Designing a two-helix binder for a ribonuclease P protein

How does a small protein grip a surface that is both greasy and charged? This site on the ribonuclease P protein component from Hydrogenibacillus combines hydrophobic side chains, on a sheet and a neighboring helix, with a scattering of lysines and arginines. A binder has to cover the former without stranding the latter away from water or a partner. All structures and binding effects here are computed predictions, not laboratory measurements.

The target sequence: MAVERLRKSDDFARVIENGRSVADGRLVLYYLRRDDGGPVRIGFSVGKKVGKAVVRNYYKRVLREIARKIADRFPPGVDVVVIARPSIRGSDFWAVDASFRRLAVRARLAEAAALFPPPGGPDG

The starting binder, 64 residues long: EEEEDEEENRMMFAILVRRASSIISRWLARNGGSASGAMSARDLRSLSILLELIRDFGEEEEEQ

Co-folded model of the target and the binder:
């Protein structure tokens, strides 16, 4: 899978300023398609109000792991910025995973059948 | 690690503020500088999320 880390401040700015967003209580996803057909790039941000450094690093690691599992379903040439909100604190891995997948479906970055293998019906 | 978090926080704060300012400025430009025109529900929702995020990345209190 060809997924790269979005790292440059200019790229974060471009996605947030020009992209669309979806949100729930735990996460906000900003996303923007590029016209270059290149790899999917995903960046992560966890604000200081989520907790101390160990807590923030945990959620960054959780989000990276989820992205590694689902980003091959995303369209080529898309940039995504995933932002953890303070209410993510206390969520276990499963809760964050469900939020990320649900938002990805709502954003049309992936199909529900691909992200939720036992289909119980569409969530968005 | 600590310095990277501070730089990330500052970067995100500036980006989010600039986006929120852009939404407000475009709305004001359409209304000729008057606040009497209604902002769309979509723009209000976007701005609400942005304001919450701006607070999330602001350094109002110590977290440690």
């Amino acid at each position: 899978m060809a997924v790269e880390r979005l790292r440059k401040s200019d790229d974060f700015a471009r996605v947030i300023e020009n992209g669309r967003s979806v949100a729930d209580g735990r996460l906000v996803l900003y996303y923007l398609r590029r016209d270059d057909g290149g790899p999917v790039r995903i960046g992560f941000s966890v604000g200081k109000k989520v907790g101390k450094a160990v807590v923030r690093n945990y959620y960054k690691r959780v989000l990276r792991e989820i992205a590694r599992k689902i980003a091959d379903r995303f369209p080529p040439g898309v940039d995504v910025v995933v932002i953890a909100r303070p209410s993510i604190r206390g969520s276990d891995f499963w809760a964050v995973d469900a939020s990320f997948r649900r938002l990805a479906v709502r954003a049309r970055l992936a199909e529900a059948a691909a992200l939720f293998p036992p289909p119980g019906g569409p969530d968005g | 690690e600590e310095e990277e978090d501070e730089e990330e926080n500052r970067m995100m704060f500036a980006i989010l503020v600039r986006r929120a300012s852009s939404i407000i400025s475009r709305w004001l430009a359409r209304n000729g500088g008057s606040a009497s025109g209604a902002m769309s529900a979509r723009d209000l929702r976007s701005l609400s999320i942005l304001l919450e995020l701006i607070r999330d990345f602001g350094e109002e209190e110590e977290e440690q």

The binder's first helix lays Met11, Met12 and Ile15 across the target's Phe12 and Ile16, while its Asp5 and Glu8 pair with the target's Arg56 and Lys60. Its second helix sets Ile49, Leu53 and Phe57 on the sheet. A script chooses the edits, and each mutant is compared with the current lead, initially this design.

Here's my read on the prediction for Arg42 to Pro: probably no real difference in affinity. Neither residue makes a steady target contact from this spot in the second helix. Proline often disturbs helices, but no cost shows here, and the lead stays.

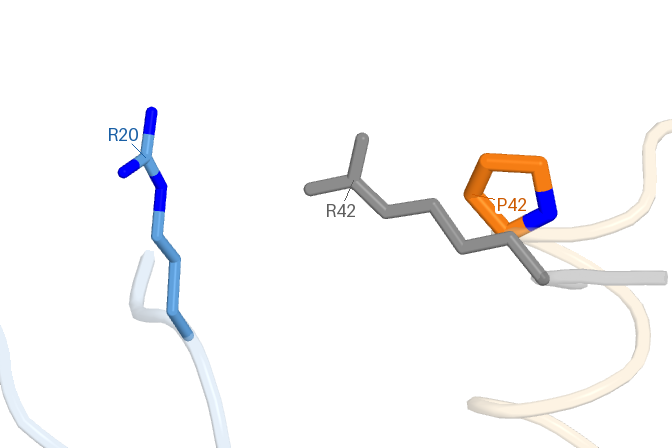
Binder Arg42 to Pro near the target's Arg20, with the old side chain gray, the new one orange and target residues blue. The close-ups each come from a single predicted structure, whose polar contacts are dashed; the text goes by what most predictions agree on, which may be fewer bonds.

Leu53 to Tyr is evaluated for binding, and the predicted call is strongly unfavorable. Leucine, on the second helix, nestles among the target's Val28, Tyr30 and Ile83. With tyrosine, the binder can't be placed reliably at all. I infer that this hydrophobic patch has no room for a larger ring with a polar tip. Leucine stays.

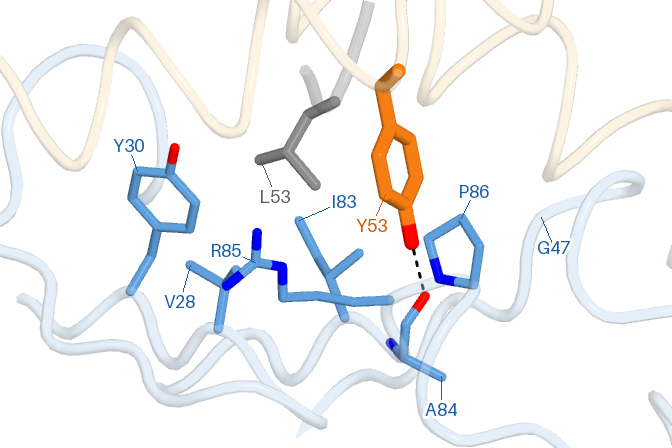
Binder Leu53 to Tyr amid the target's Val28, Tyr30, Ile83 and Arg85.

For binding to the target, Arg42 to Gln is predicted to be inconsequential. Glutamine, like arginine and proline, finds no lasting partner, so this position seems to contribute little. The lead is unchanged.

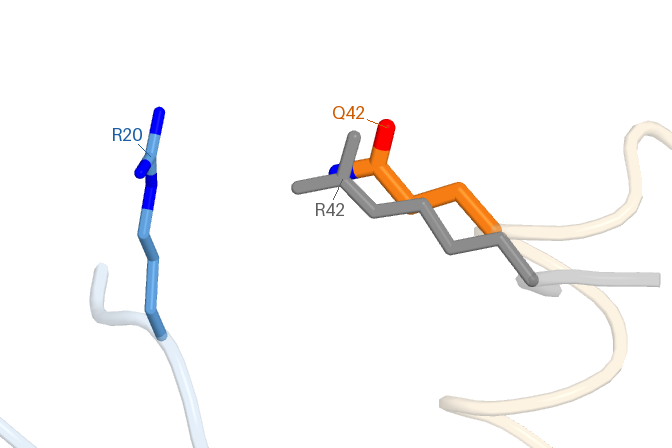
Binder Arg42 to Gln near the target's Arg20.

The Glu59 to Ser variant is expected to keep its affinity. In the tail after the second helix, glutamate only grazes the target's Lys48, and serine only grazes Lys49. There is apparently little to lose, and the edit is not adopted.

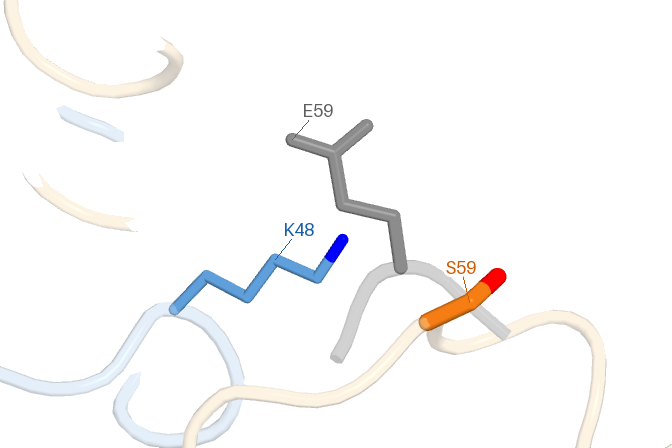
Binder Glu59 to Ser near the target's Lys48.

My read on Arg18 to Tyr is that predicted binding hardly moves. On the first helix, a salt bridge to the target's Glu17 gives way to a ring resting on that same residue, and the binder's Arg19 picks up the target's Ile16. The trade looks even, so arginine remains.

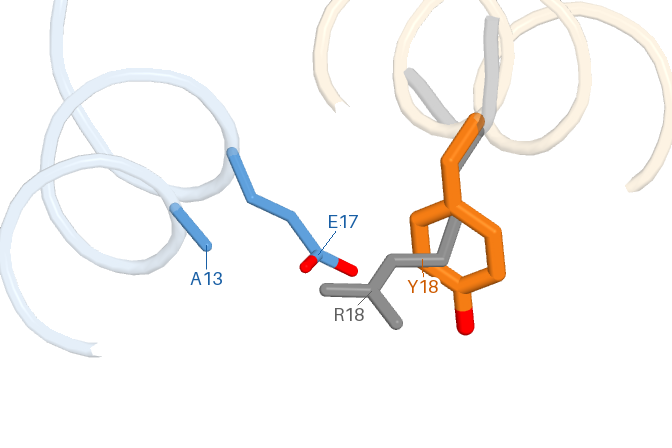
Binder Arg18 to Tyr beside the target's Ala13 and Glu17.

Glu6 to Ile, Met11 to Phe and Leu50 to Phe are evaluated together, and the predicted call is unfavorable. On the first helix, Ile6 loses glutamate's faint touch on the target's Lys48, while Phe11 covers Ser9 and Phe12 as methionine did. On the second, Phe50 presses on the target's Tyr30, which leucine only brushed.

Despite some new contacts elsewhere, the binder's Ile49 and Leu53 both lose the target's Val28, and its Arg55 loses a backbone hydrogen bond to Lys49. Extra bulk may be shifting the second helix, but no single edit can be blamed. None is kept.

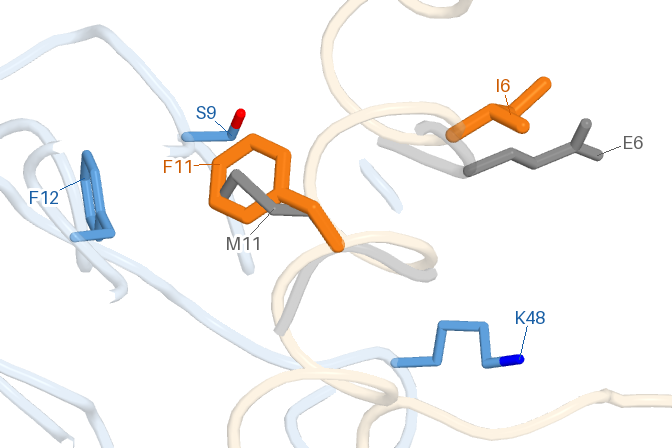
Binder Met11 to Phe and Glu6 to Ile, with the target's Ser9, Phe12 and Lys48.

For predicted binding, the combination of Arg19 to Met, Asp56 to Ser and Phe57 to Tyr makes little difference. Met19 still leans on the target's Glu17 but lacks arginine's hydrogen bond to its backbone. Ser56 stays against the target's Pro86 and forms backbone-to-backbone hydrogen bonds with Lys48 and Lys49. Tyr57 remains on the target's Gly47 and Ile83 and hydrogen-bonds to Ser45. Meanwhile, the binder's Leu53 again loses Val28, and Arg55 its bond to Lys49. Gains and losses may cancel, and the lead stands.

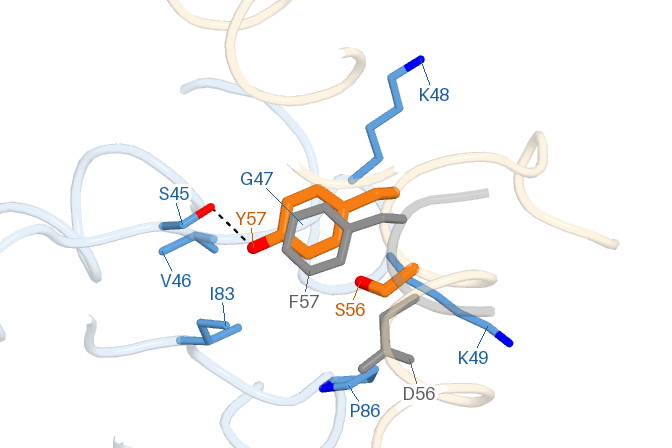
Binder Phe57 to Tyr and Asp56 to Ser, with the target's Ser45, Gly47, Lys48, Lys49, Ile83 and Pro86.

The Leu50 to Ala variant is predicted to gain affinity. Both side chains merely skim the target's Tyr30, so the change shows up across the way, on the first helix: the binder's Leu16 now reaches Tyr30, and Arg19 meets both Tyr30 and the target's Ile16. A smaller residue plausibly lets that helix settle closer, which would also fit the poorer result of the mutant carrying Phe50. This becomes the current lead.

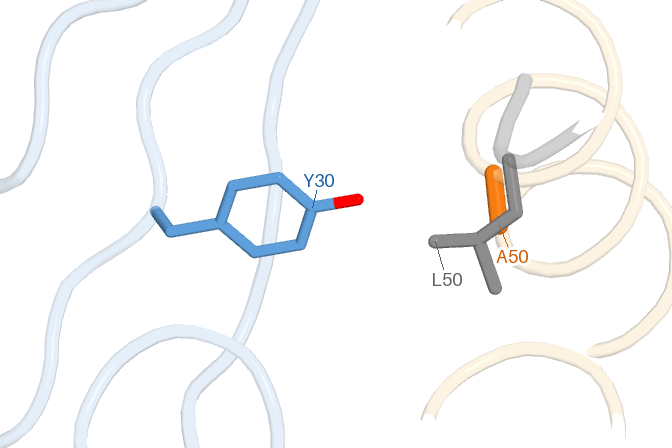
Binder Leu50 to Ala beside the target's Tyr30.

Here's my read on Asp56 to Ala: probably a loss in modelled affinity. In the current lead, this aspartate at the end of the second helix forms a salt bridge with the target's Arg85. Alanine keeps the contact with Pro86 and takes up a backbone hydrogen bond to Lys49 as the binder's Arg55 loses one, but it cannot pair with a charge.

The missing bridge is a likely cause. Serine was tolerated here earlier, but alongside other edits and in a design without that bridge. Aspartate stays.

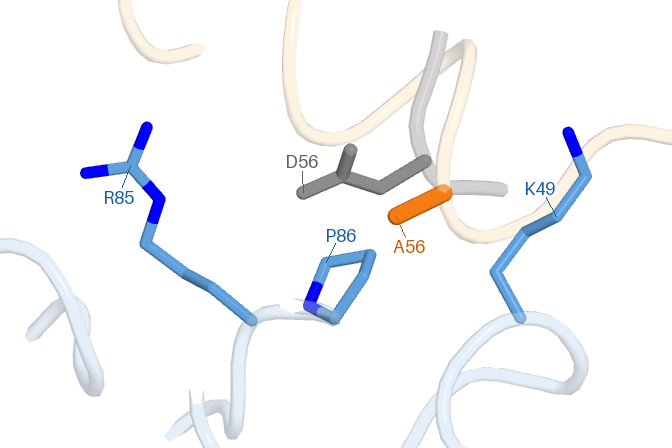
Binder Asp56 to Ala, with the target's Lys49, Arg85 and Pro86.

Glu60 to Leu is evaluated, and the computed call is neutral. This tail glutamate has only a glancing contact with the target's Lys49, and leucine has no steady one. The binder's Arg19 slips off Tyr30 at no evident cost. The lead holds.

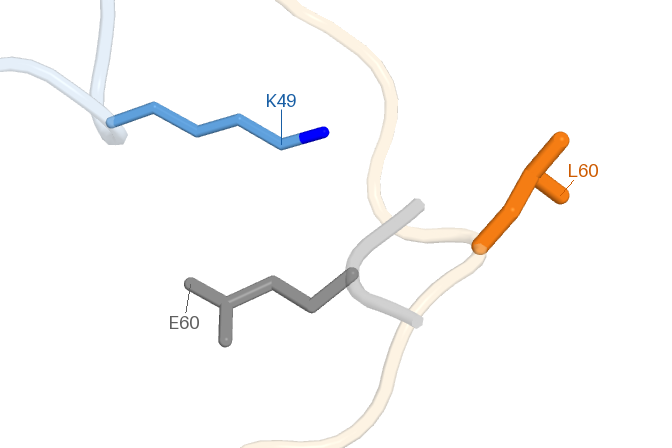
Binder Glu60 to Leu near the target's Lys49.

For binding, Glu59 to Met is also predicted to be inconsequential. Glutamate has no stable partner in the current lead, and methionine just brushes the target's Lys49. The tail seems indifferent to these swaps, and this one is dropped.

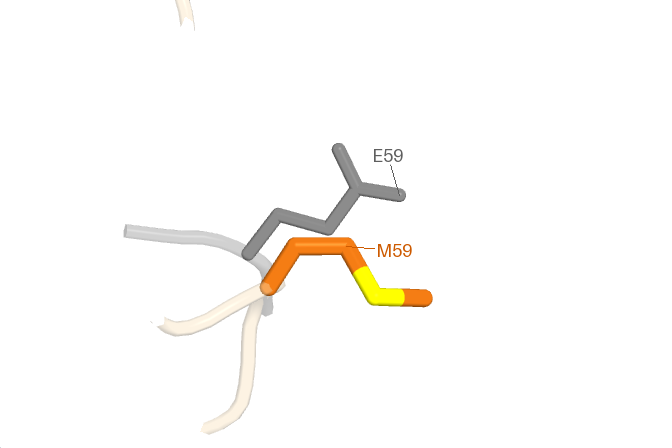
Binder Glu59 to Met, with no target residue close enough to draw.

The Glu8 to Lys variant is expected to keep its affinity. That is surprising, since this first-helix glutamate hydrogen-bonds to the target's Ser45 and pairs with Lys60, and lysine does neither. The binder's Asp5 picks up a salt bridge to Lys60, however, which may compensate. The lead keeps Glu8.

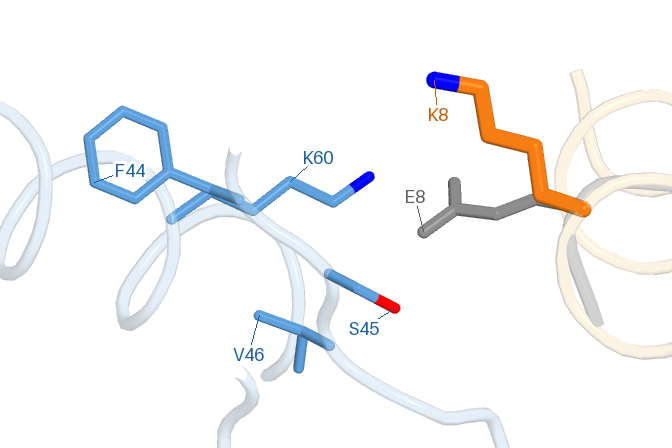
Binder Glu8 to Lys, with the target's Ser45 and Lys60.

My read on Asn9 to Ala is probably no real difference in predicted binding. Alanine still sits against the target's Lys48 but gives up asparagine's hydrogen bond to its backbone. The backbone of the binder's Asp56 bonds to Lys48 instead, perhaps covering the loss. Asparagine remains.

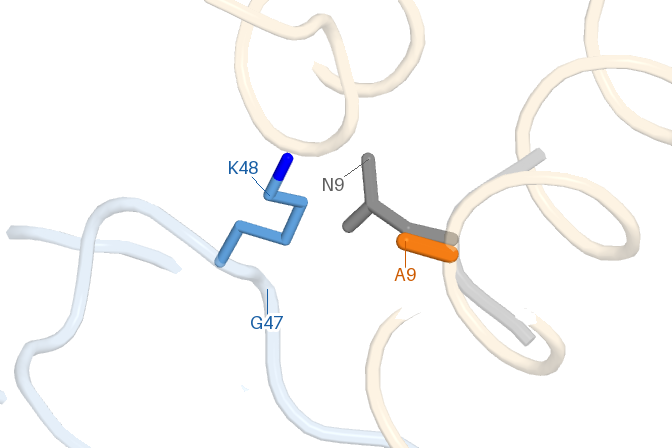
Binder Asn9 to Ala beside the target's Gly47 and Lys48.

Arg18 to Ser is evaluated, and the predicted call is neutral. A hydrogen bond to the target's Glu17 replaces arginine's salt bridge and side-chain packing, and the binder's Arg19 leaves Tyr30. With tyrosine also tolerated, the bridge looks dispensable, as exposed ion pairs often are. The lead is unchanged.

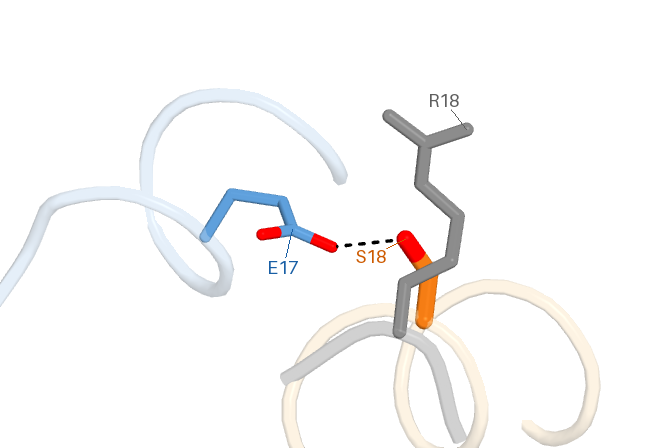
Binder Arg18 to Ser beside the target's Glu17.

For modelled binding, Met11 to Leu is inconsequential. Methionine touches the target's Ser9 and Phe12, while leucine reaches only Ser9. The binder's Ile15 also covers Phe12 in the starting design, which may be why the loss matters little. Methionine stays.

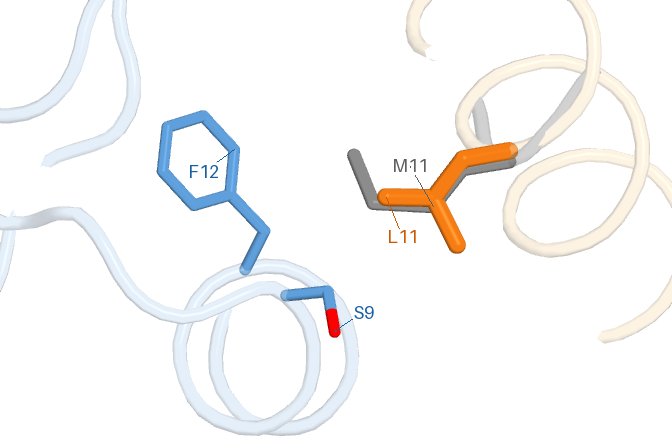
Binder Met11 to Leu, with the target's Ser9 and Phe12.

The variant combining Leu16 to Phe, Arg19 to Lys and Glu52 to Ala is predicted to gain affinity. On the first helix, Phe16 trades leucine's contact with the target's Tyr30 for Ile16 and Ile83. Lys19 also leaves Tyr30, but keeps arginine's hydrogen bonds to the backbone of the target's Ile16 and Gly19 and adds one to Glu17. On the second helix, Ala52 gives up a salt bridge to the target's Arg85. Elsewhere, the binder's Met12 gains the target's Phe12, and Ile49 gains Ser21.

The ring may fill the hydrophobic center better, while lysine caps the exposed carbonyls at the end of the target's helix. The edits arrive together, though, so none earns individual credit. All three are carried forward.

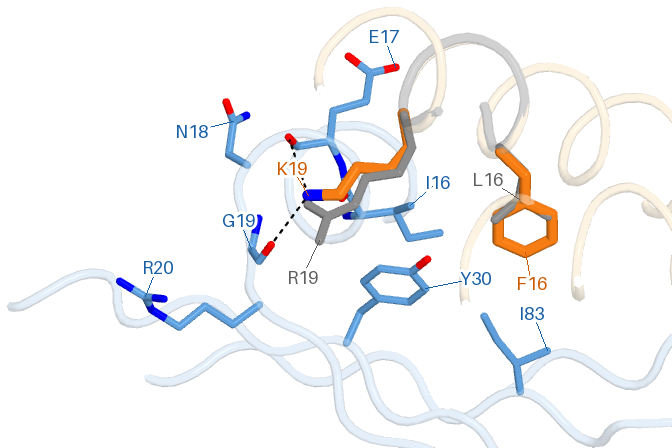
Binder Arg19 to Lys and Leu16 to Phe, with the target's Ile16, Glu17, Gly19, Tyr30 and Ile83.

That mutant is the best design overall, carrying Phe16, Lys19, Ala50 and Ala52. It is predicted to bind far better than the start, with a confidently modelled interface.

The final sequence: EEEEDEEENRMMFAIFVRKASSIISRWLARNGGSASGAMSARDLRSLSIALALIRDFGEEEEEQ

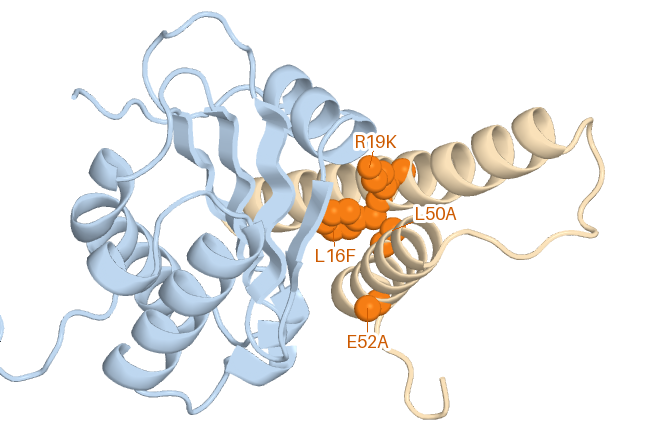
The final complex, with the target pale blue, the binder pale orange and side chains that differ from the start as orange spheres.

The predictions favor a closely fitted hydrophobic center. The binder's Met12, Ile15 and Phe16 cover the target's Phe12, Ile16 and Ile83, while its Ile49, Leu53 and Phe57 lie on the sheet around Val28, Tyr30 and Ile83. Some of these were never varied, so their roles rest on contacts alone. The clearest lessons are to keep leucine at binder position 53, avoiding tyrosine, and to go small at 50.

Around that center, the predictions favor an acid at binder position 56 for the target's Arg85 and, with less certainty, a lysine at 19 for the backbone around Ile16. Acids on the binder's first helix meet the target's Lys48, Arg56 and Lys60, though Glu8 by itself appears replaceable. Binder positions 9, 11, 18, 42, 59 and 60 tolerate the single swaps tried, but offer no predicted gain from them.